Scientist: How does a nanobody grip a site that mixes greasy loop residues with acidic helical ones? The target is ribosomal protein uL23 from Natranaerobius thermophilus.

Target: MDPRDVIIKPWITEQSTDQMEENKYTFVVAKDANKTQIKDAVQKLFGVKVKQVNTMNMKGKPKRLGIYQGKTPSWKKAIITLTDDSKAIDLFE

Starting nanobody: QLQLVESGGGLVQAGGSMRLSCAASRNVDINIFGWHRQAPGKQRELVAKISKHYTYAADSVKGRFTISRDNTKNTVYLQMNSLKVEDTAVYYCAALSYYTYLTYWGQGTQVTVSS

Predicted structure:
Amino acid sequence: MDPRDVIIKPWITEQSTDQMEENKYTFVVAKDANKTQIKDAVQKLFGVKVKQVNTMNMKGKPKRLGIYQGKTPSWKKAIITLTDDSKAIDLFE
Amino acid sequence: QLQLVESGGGLVQAGGSMRLSCAASRNVDINIFGWHRQAPGKQRELVAKISKHYTYAADSVKGRFTISRDNTKNTVYLQMNSLKVEDTAVYYCAALSYYTYLTYWGQGTQVTVSS
């Protein structure tokens, strides 16, 4: 699977930015991607050394848009821990 | 629309110091500011970044460059000490917002370190 199909986008929140102090980076990933595919994709895309991948399935949330009611899509979150000697992931690019 | 404006660049002798500033044109929720640089013929590289509780500096500049921010002025600074000729580059300010998921870039400011 193409790494760009595995790693969809960074997930940026106050918590995920605070976790960068611990060499952790959070991404939205393909729902069918496993930890091995995610590790390989991150290493290839960013040229970094991955120590660990944790994944979780995130439930969609109810939302309202005017008269319409629905919910946000479910998605897969991956938390990537880099090795101590890895360079940082550049989230700006 | 958000604009980032860098200032403070110029010519400096090796061993000298320089401070870059980057001002955001409006008050927005910016999670992370960063400084990148691009030397002639090289890829643009991350130099430093700052969030609410965390700063980072690349190994090539660690101990010499310090990033800081003033949230009341929507401004980020890069203090560059012990400058070397290899620090010569165009320096770009960048900002990342968790509300828009957009990255914002400044136009760049030239830093030239002469021996």
């Amino acid at each position: 699977m193409d790494p760009r199909d595995v790693i969809i986008k960074p997930w940026i929140t106050e918590q995920s930015t605070d976790q960068m102090e611990e060499n952790k980076y959070t991404f939205v990933v393909a729902k069918d991607a496993n930890k091995t595919q995610i590790k390989d994709a991150v290493q290839k895309l960013f040229g970094v050394k991955v120590k660990q991948v944790n994944t979780m399935n995130m439930k969609g949330k109810p939302k309202r848009l005017g008269i319409y009611q629905g919910k946000t899509p479910s998605w897969k979150k991956a938390i990537i821990t880099l090795t101590d000697d890895s360079k940082a992931i550049d989230l700006f690019e | 629309q958000l604009q980032l404006v860098e200032s403070g660049g110029g010519l400096v002798q090796a061993g000298g110091s320089m401070r870059l500033s980057c001002a955001a044109s409006r008050n927005v929720d910016i999670n992370i500011f960063g400084w990148h640089r691009q030397a002639p013929g090289k890829q643009r590289e991350l130099v430093a970044k700052i969030s609410k509780h965390y700063t980072y500096a690349a190994d090539s500049v660690k101990g010499r460059f310090t990033i800081s921010r003033d949230n009341t002025k929507n401004t980020v600074y890069l203090q560059m000490n012990s400058l070397k000729v290899e620090d010569t580059a165009v320096y770009y300010c960048a900002a990342l917002s968790y509300y828009t998921y957009l990255t914002y870039w400044g136009q760049g400011t030239q830093v030239t370190v002469s021996s």

Colleague: All structures and outcomes here are computed rather than measured. Numbering runs sequentially along each chain, without an antibody scheme. Initially, binder I32, H36, L46, K49, A94, L96, T103 and W105 surround target F92, while CDR2 meets the acidic helix.

Scientist: Quick sanity check on N31->V, F33->Y and Y54->A: gain, loss, or wash?

Colleague: A predicted loss. Originally, N31 and F33 in CDR1 touch target I12 and graze F92, respectively, while Y54 in CDR2 covers target M20 and E21. The variant has no reliable pose, so the cause is unclear.

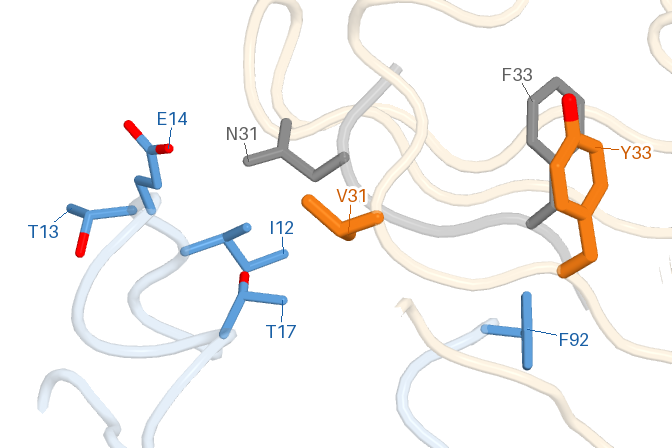
N31->V and F33->Y near target I12 and F92, with old side chains gray, new ones orange and target residues blue. In every panel, a dashed line is a polar contact in that particular model; the text counts only contacts that most of the models share.

Scientist: Is complex formation favoured or disfavoured by I32->L, H53->R and Y101->S?

Colleague: Neither, in the prediction, so the parent sequence stays. L32 keeps target F92 but loses T17 and M20. R53 only brushes target D18 and E21, and S101 in CDR3 gives up faint contacts around target W11.

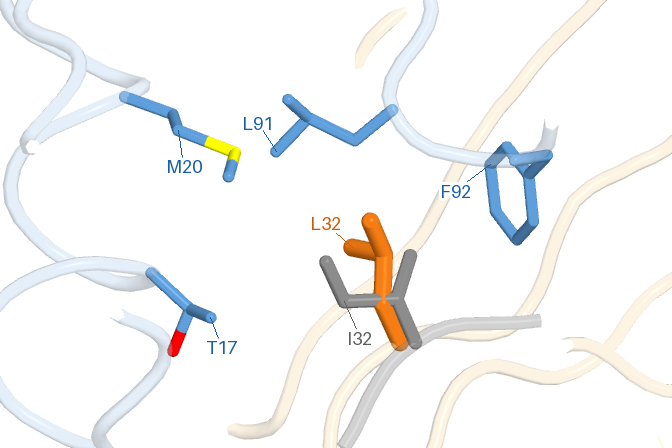
I32->L beside target T17, M20, L91 and F92.

Scientist: Do G34->I, Y54->F and Y101->F improve binding, or are they a liability?

Colleague: They're a large predicted liability, with no dependable pose. Both tyrosines lose their hydroxyls, and G34, which grazes target F92, gains a branched side chain. Crowding is plausible, but this step doesn't isolate it.

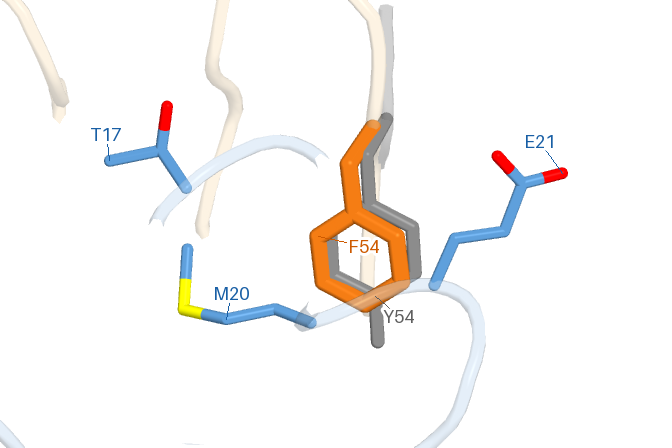
Y54->F overlaid on the earlier pose, near target T17, M20 and E21.

Scientist: Is Y98->E a gain, a loss, or a wash?

Colleague: A predicted gain, and it joins the parent sequence. Like tyrosine, this CDR3 glutamate rests against target I12, but it also reaches T13 and hydrogen-bonds to E14's backbone. Binder Y101 adds a bond to target I12's backbone. A carboxylate can accept a backbone NH's hydrogen bond, which may explain its fit beside an acidic residue.

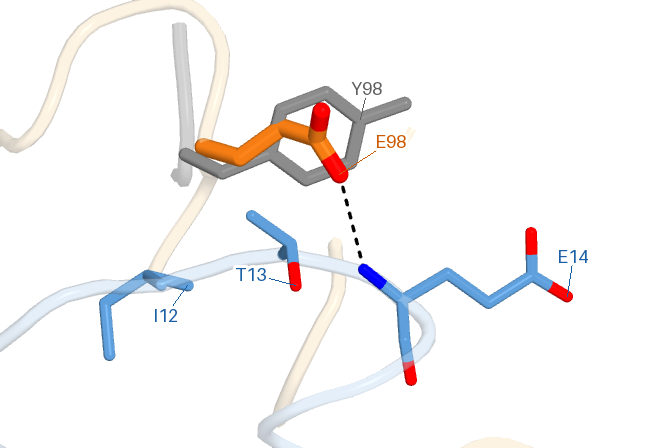
Y98->E beside target I12, T13 and E14.

Scientist: Does S51->E favour or disfavour the complex?

Colleague: It's predicted to disfavour it strongly, leaving no credible pose. S51 in CDR2 lightly touches target T17, D18 and M20. Glutamate may be too large there, or be repelled by target D18.

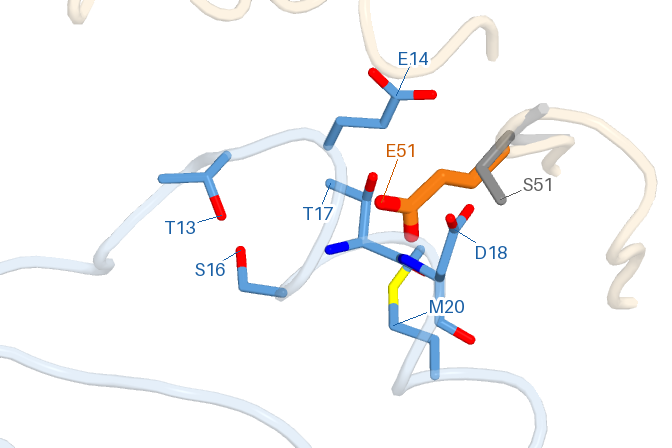
S51->E overlaid on the earlier pose, near target T17, D18 and M20.

Scientist: Are G34->H and T103->V an improvement or a liability?

Colleague: A severe predicted liability, without a trustworthy pose. T103 in CDR3 hydrogen-bonds to target F92's backbone, and valine has no hydroxyl to offer. Histidine also adds bulk near that target residue. Either could be responsible.

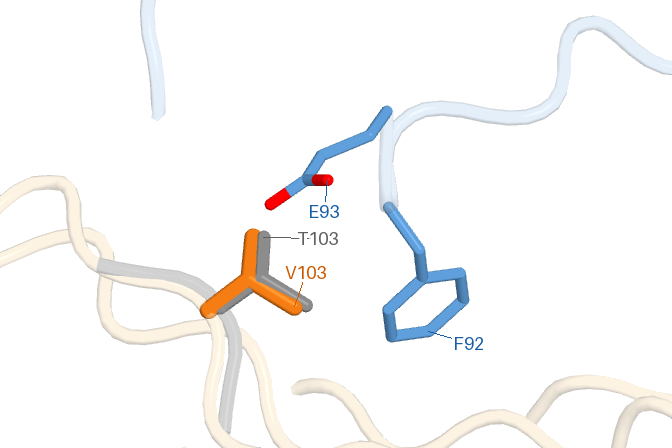
T103->V overlaid on the earlier pose, near target F92 and E93.

Scientist: Gain, loss, or wash for L96->I, Y101->W and T103->S?

Colleague: A computed loss. I96 keeps leucine's contacts with target I12, L91 and F92. W101 spreads onto target K9 and W11 but loses the bond to I12's backbone, and binder E98 leaves that isoleucine. S103 shifts its hydrogen bond from target F92's backbone to E93's. Perhaps the extra packing cannot repay the disturbed bonds.

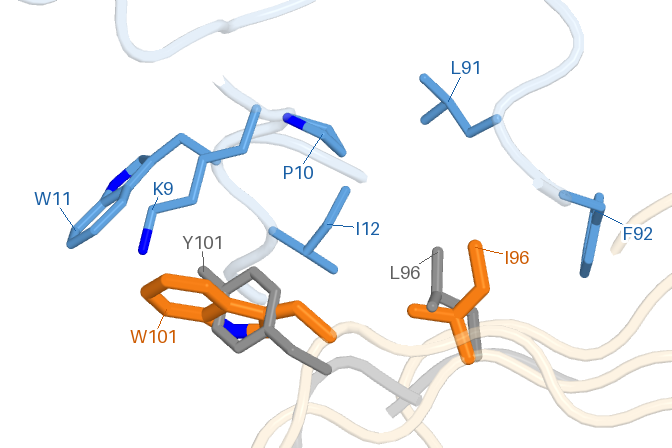
Y101->W and L96->I near target K9, W11, I12 and F92.

Scientist: Is formation favoured or disfavoured by H53->R and L96->R?

Colleague: Favoured, by prediction, and both carry forward. R53 trades a hydrogen bond with target D18 for packing there and a salt bridge to E21. R96 stays against target F92 and bonds to L91's backbone. Binder R44 pairs with target E93, although binder E98 and Y101 lose target I12. Positive charge plausibly suits this acidic surface, but neither mutation earns sole credit.

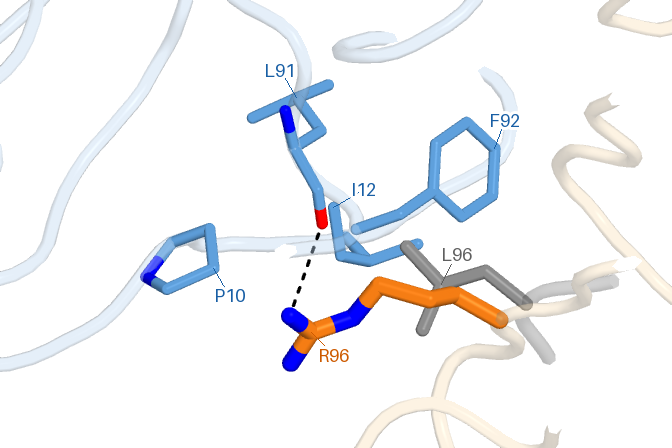
L96->R beside target I12, L91 and F92.

Scientist: Do F33->Y and S51->G help binding or hinder it?

Colleague: They're expected to hinder it greatly, and no convincing pose emerges. Glycine removes the side chain now resting on target T17, while tyrosine adds a hydroxyl to a ring that only skims target F92. F33->Y has appeared in two losing steps, though never alone.

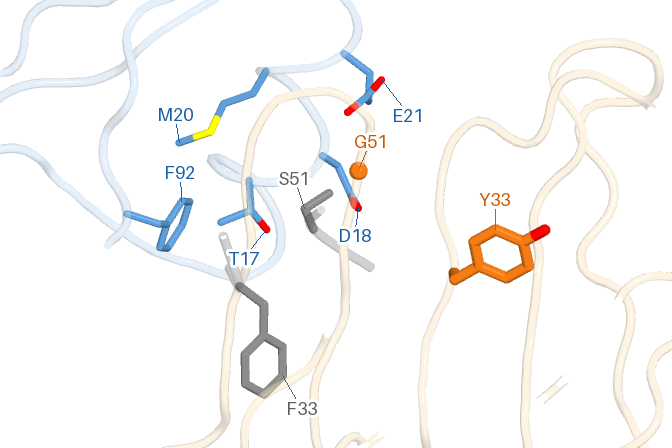
S51->G and F33->Y near target T17, D18 and F92.

Scientist: Quick check on N31->V, I32->L and Y54->A: gain, loss, or wash?

Colleague: A modelled gain, and all three are kept. V31 moves from target I12 to T13 and E14. L32 adds target L91 to T17, M20 and F92. A54, S51 and K52's backbone gain contacts with target D18, though binder R53 loses its salt bridge. Smaller alanine may let CDR2 settle closer. Each mutation appeared earlier without a gain, so context seems to matter.

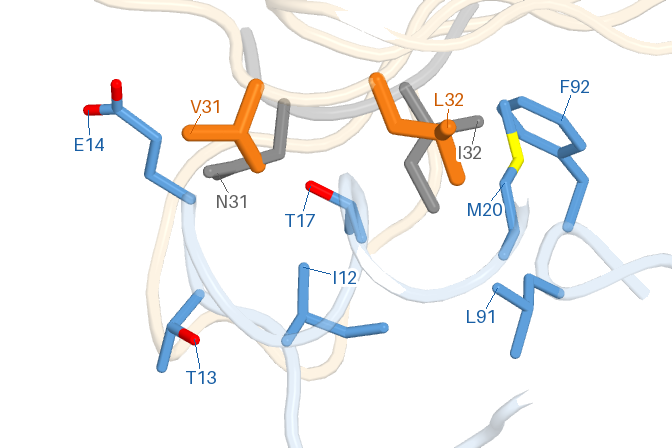
I32->L and N31->V near target T13, E14, M20 and L91.

Scientist: Do S97->L and Y101->S favour or disfavour the complex?

Colleague: They're predicted to favour it, and enter the parent sequence. Position 97 still only grazes target I12, position 101 eases off target K9, and binder V31 loses target T13. These contacts don't explain the gain.

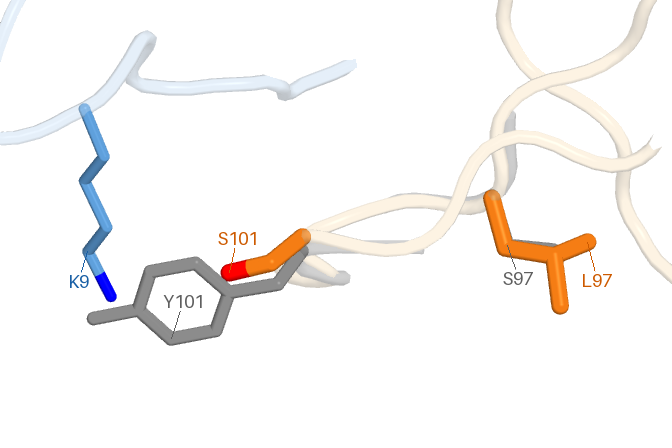
Y101->S and S97->L with target K9.

Scientist: Do S51->G, R96->I and Y99->G improve binding, or are they a liability?

Colleague: A predicted liability. G51 loses the hydrogen bond to target D18, and I96 the one to target L91's backbone. G99 keeps its backbone bond with target I12 but no longer covers W11 and T13. A new salt bridge from binder R53 to target E14 apparently cannot compensate.

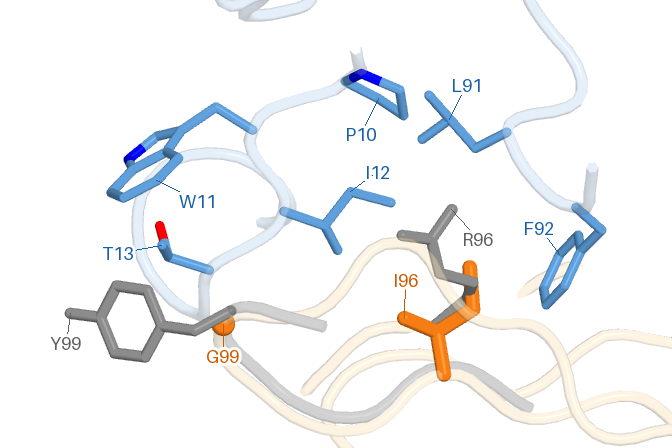
R96->I and Y99->G near target W11, I12, T13 and L91.

Scientist: And I50->F with Y99->T: gain, loss, or wash?

Colleague: A large predicted loss. Position 50 in CDR2 hardly reaches target M20 either way. T99 loses tyrosine's packing and the backbone bond to target I12, while binder E98 loses its bond to target E14. That suggests this stretch of CDR3 has loosened, though either mutation could contribute.

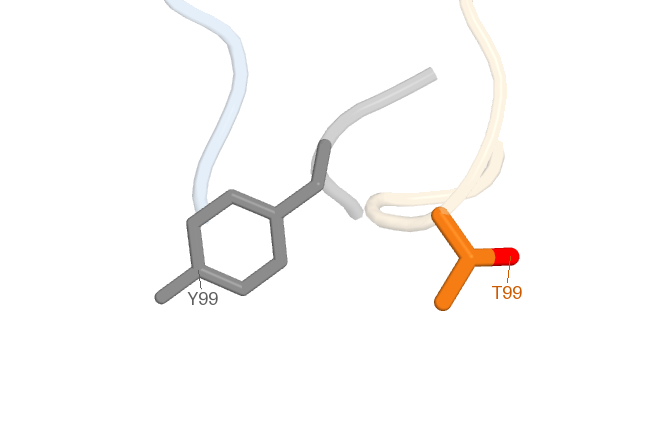
Y99->T with the old binder overlaid on the new pose and no target residue close enough to draw.

Scientist: Is formation favoured or disfavoured by T103->S alone?

Colleague: Neither; predicted binding is about the same, and threonine stays. Serine preserves both the packing against target F92 and the bond to its backbone, suggesting threonine's methyl is dispensable.

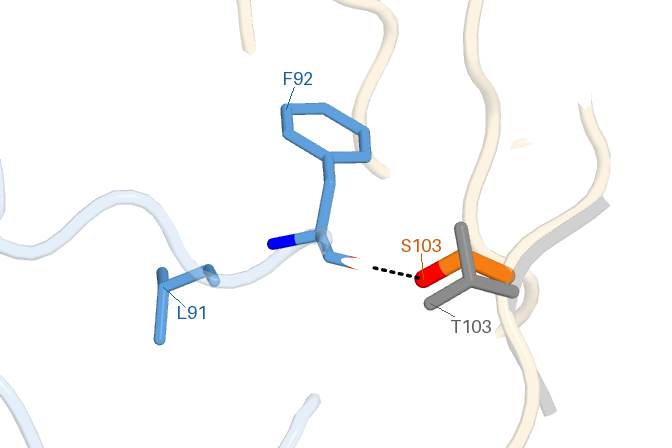
T103->S beside target L91 and F92.

Scientist: Are L32->Y and I50->Y an improvement or a liability?

Colleague: A major predicted liability, with no reliable pose. L32 fits among target T17, M20, L91 and F92, where tyrosine may be too bulky. Enlarging binder I50, at the edge of target M20, could also hurt.

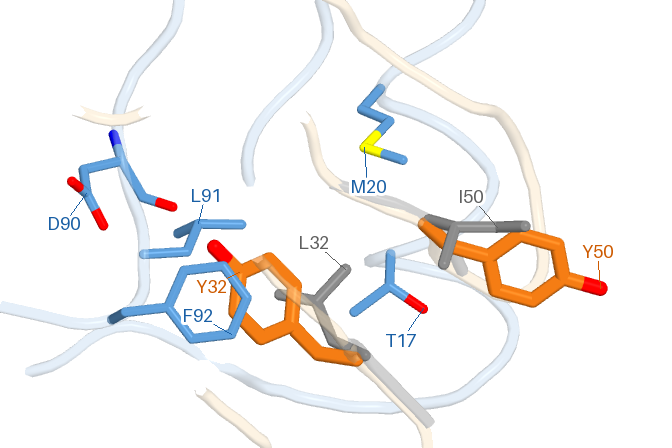
L32->Y and I50->Y overlaid on the earlier pose, near target T17, M20, L91 and F92.

Scientist: Gain, loss, or wash for L32->V and Y56->I?

Colleague: A large computed loss. V32 keeps target T17 and F92 but loses M20 and L91, perhaps because it is too short. I56 still meets target A88, yet binder K49 and K52 lose their hydrogen bonds to target Y25 and D18, respectively. The two mutations' effects can't be separated.

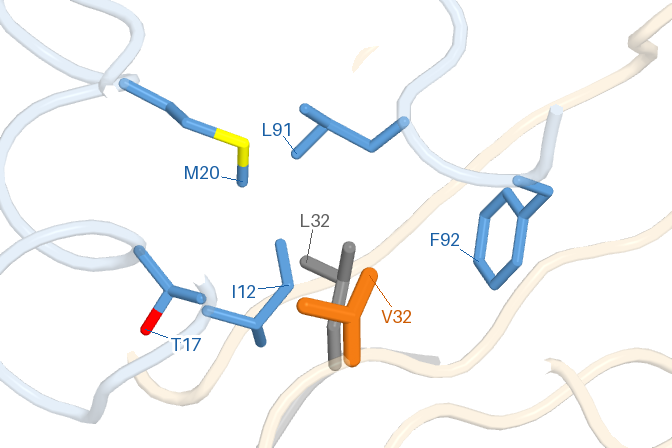
L32->V beside target T17, M20, L91 and F92.

Scientist: Which design comes out best overall?

Colleague: The one carrying N31->V, I32->L, H53->R, Y54->A, L96->R, S97->L, Y98->E and Y101->S. It is predicted to be far better than the start, with a confidently modelled interface.

Final nanobody: QLQLVESGGGLVQAGGSMRLSCAASRNVDIVLFGWHRQAPGKQRELVAKISKRATYAADSVKGRFTISRDNTKNTVYLQMNSLKVEDTAVYYCAARLEYTSLTYWGQGTQVTVSS

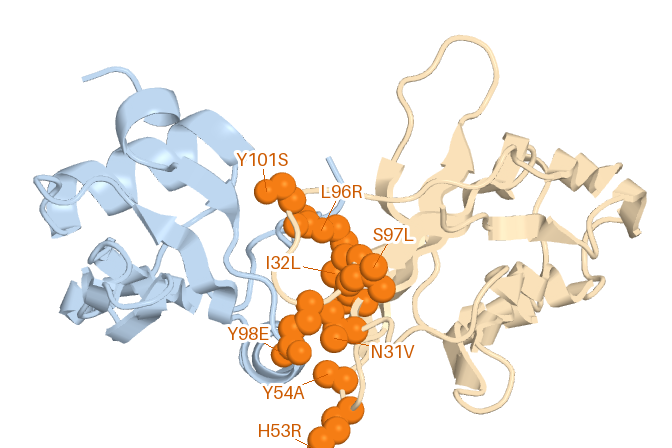
The final complex, with the target pale blue, the binder pale orange and changed side chains as orange spheres.

Scientist: So what does this target want from a binder?

Colleague: The predictions favour enclosing target F92 with binder L32, H36, L46, K49, A94 and W105, while R96 and a hydroxyl at 103 bond to the nearby target backbone. They favour glutamate at binder 98 and tyrosine at 99 along target W11 to E14. Facing target D18, they favour small S51 and A54 alongside basic K52 and R53.

They disfavour glutamate at binder 51. Less certainly, because those mutations come in groups, they argue against bulk at 34 or 50, tyrosine at 33, glycine at 51, tyrosine or valine at 32, and removing the ring at 99.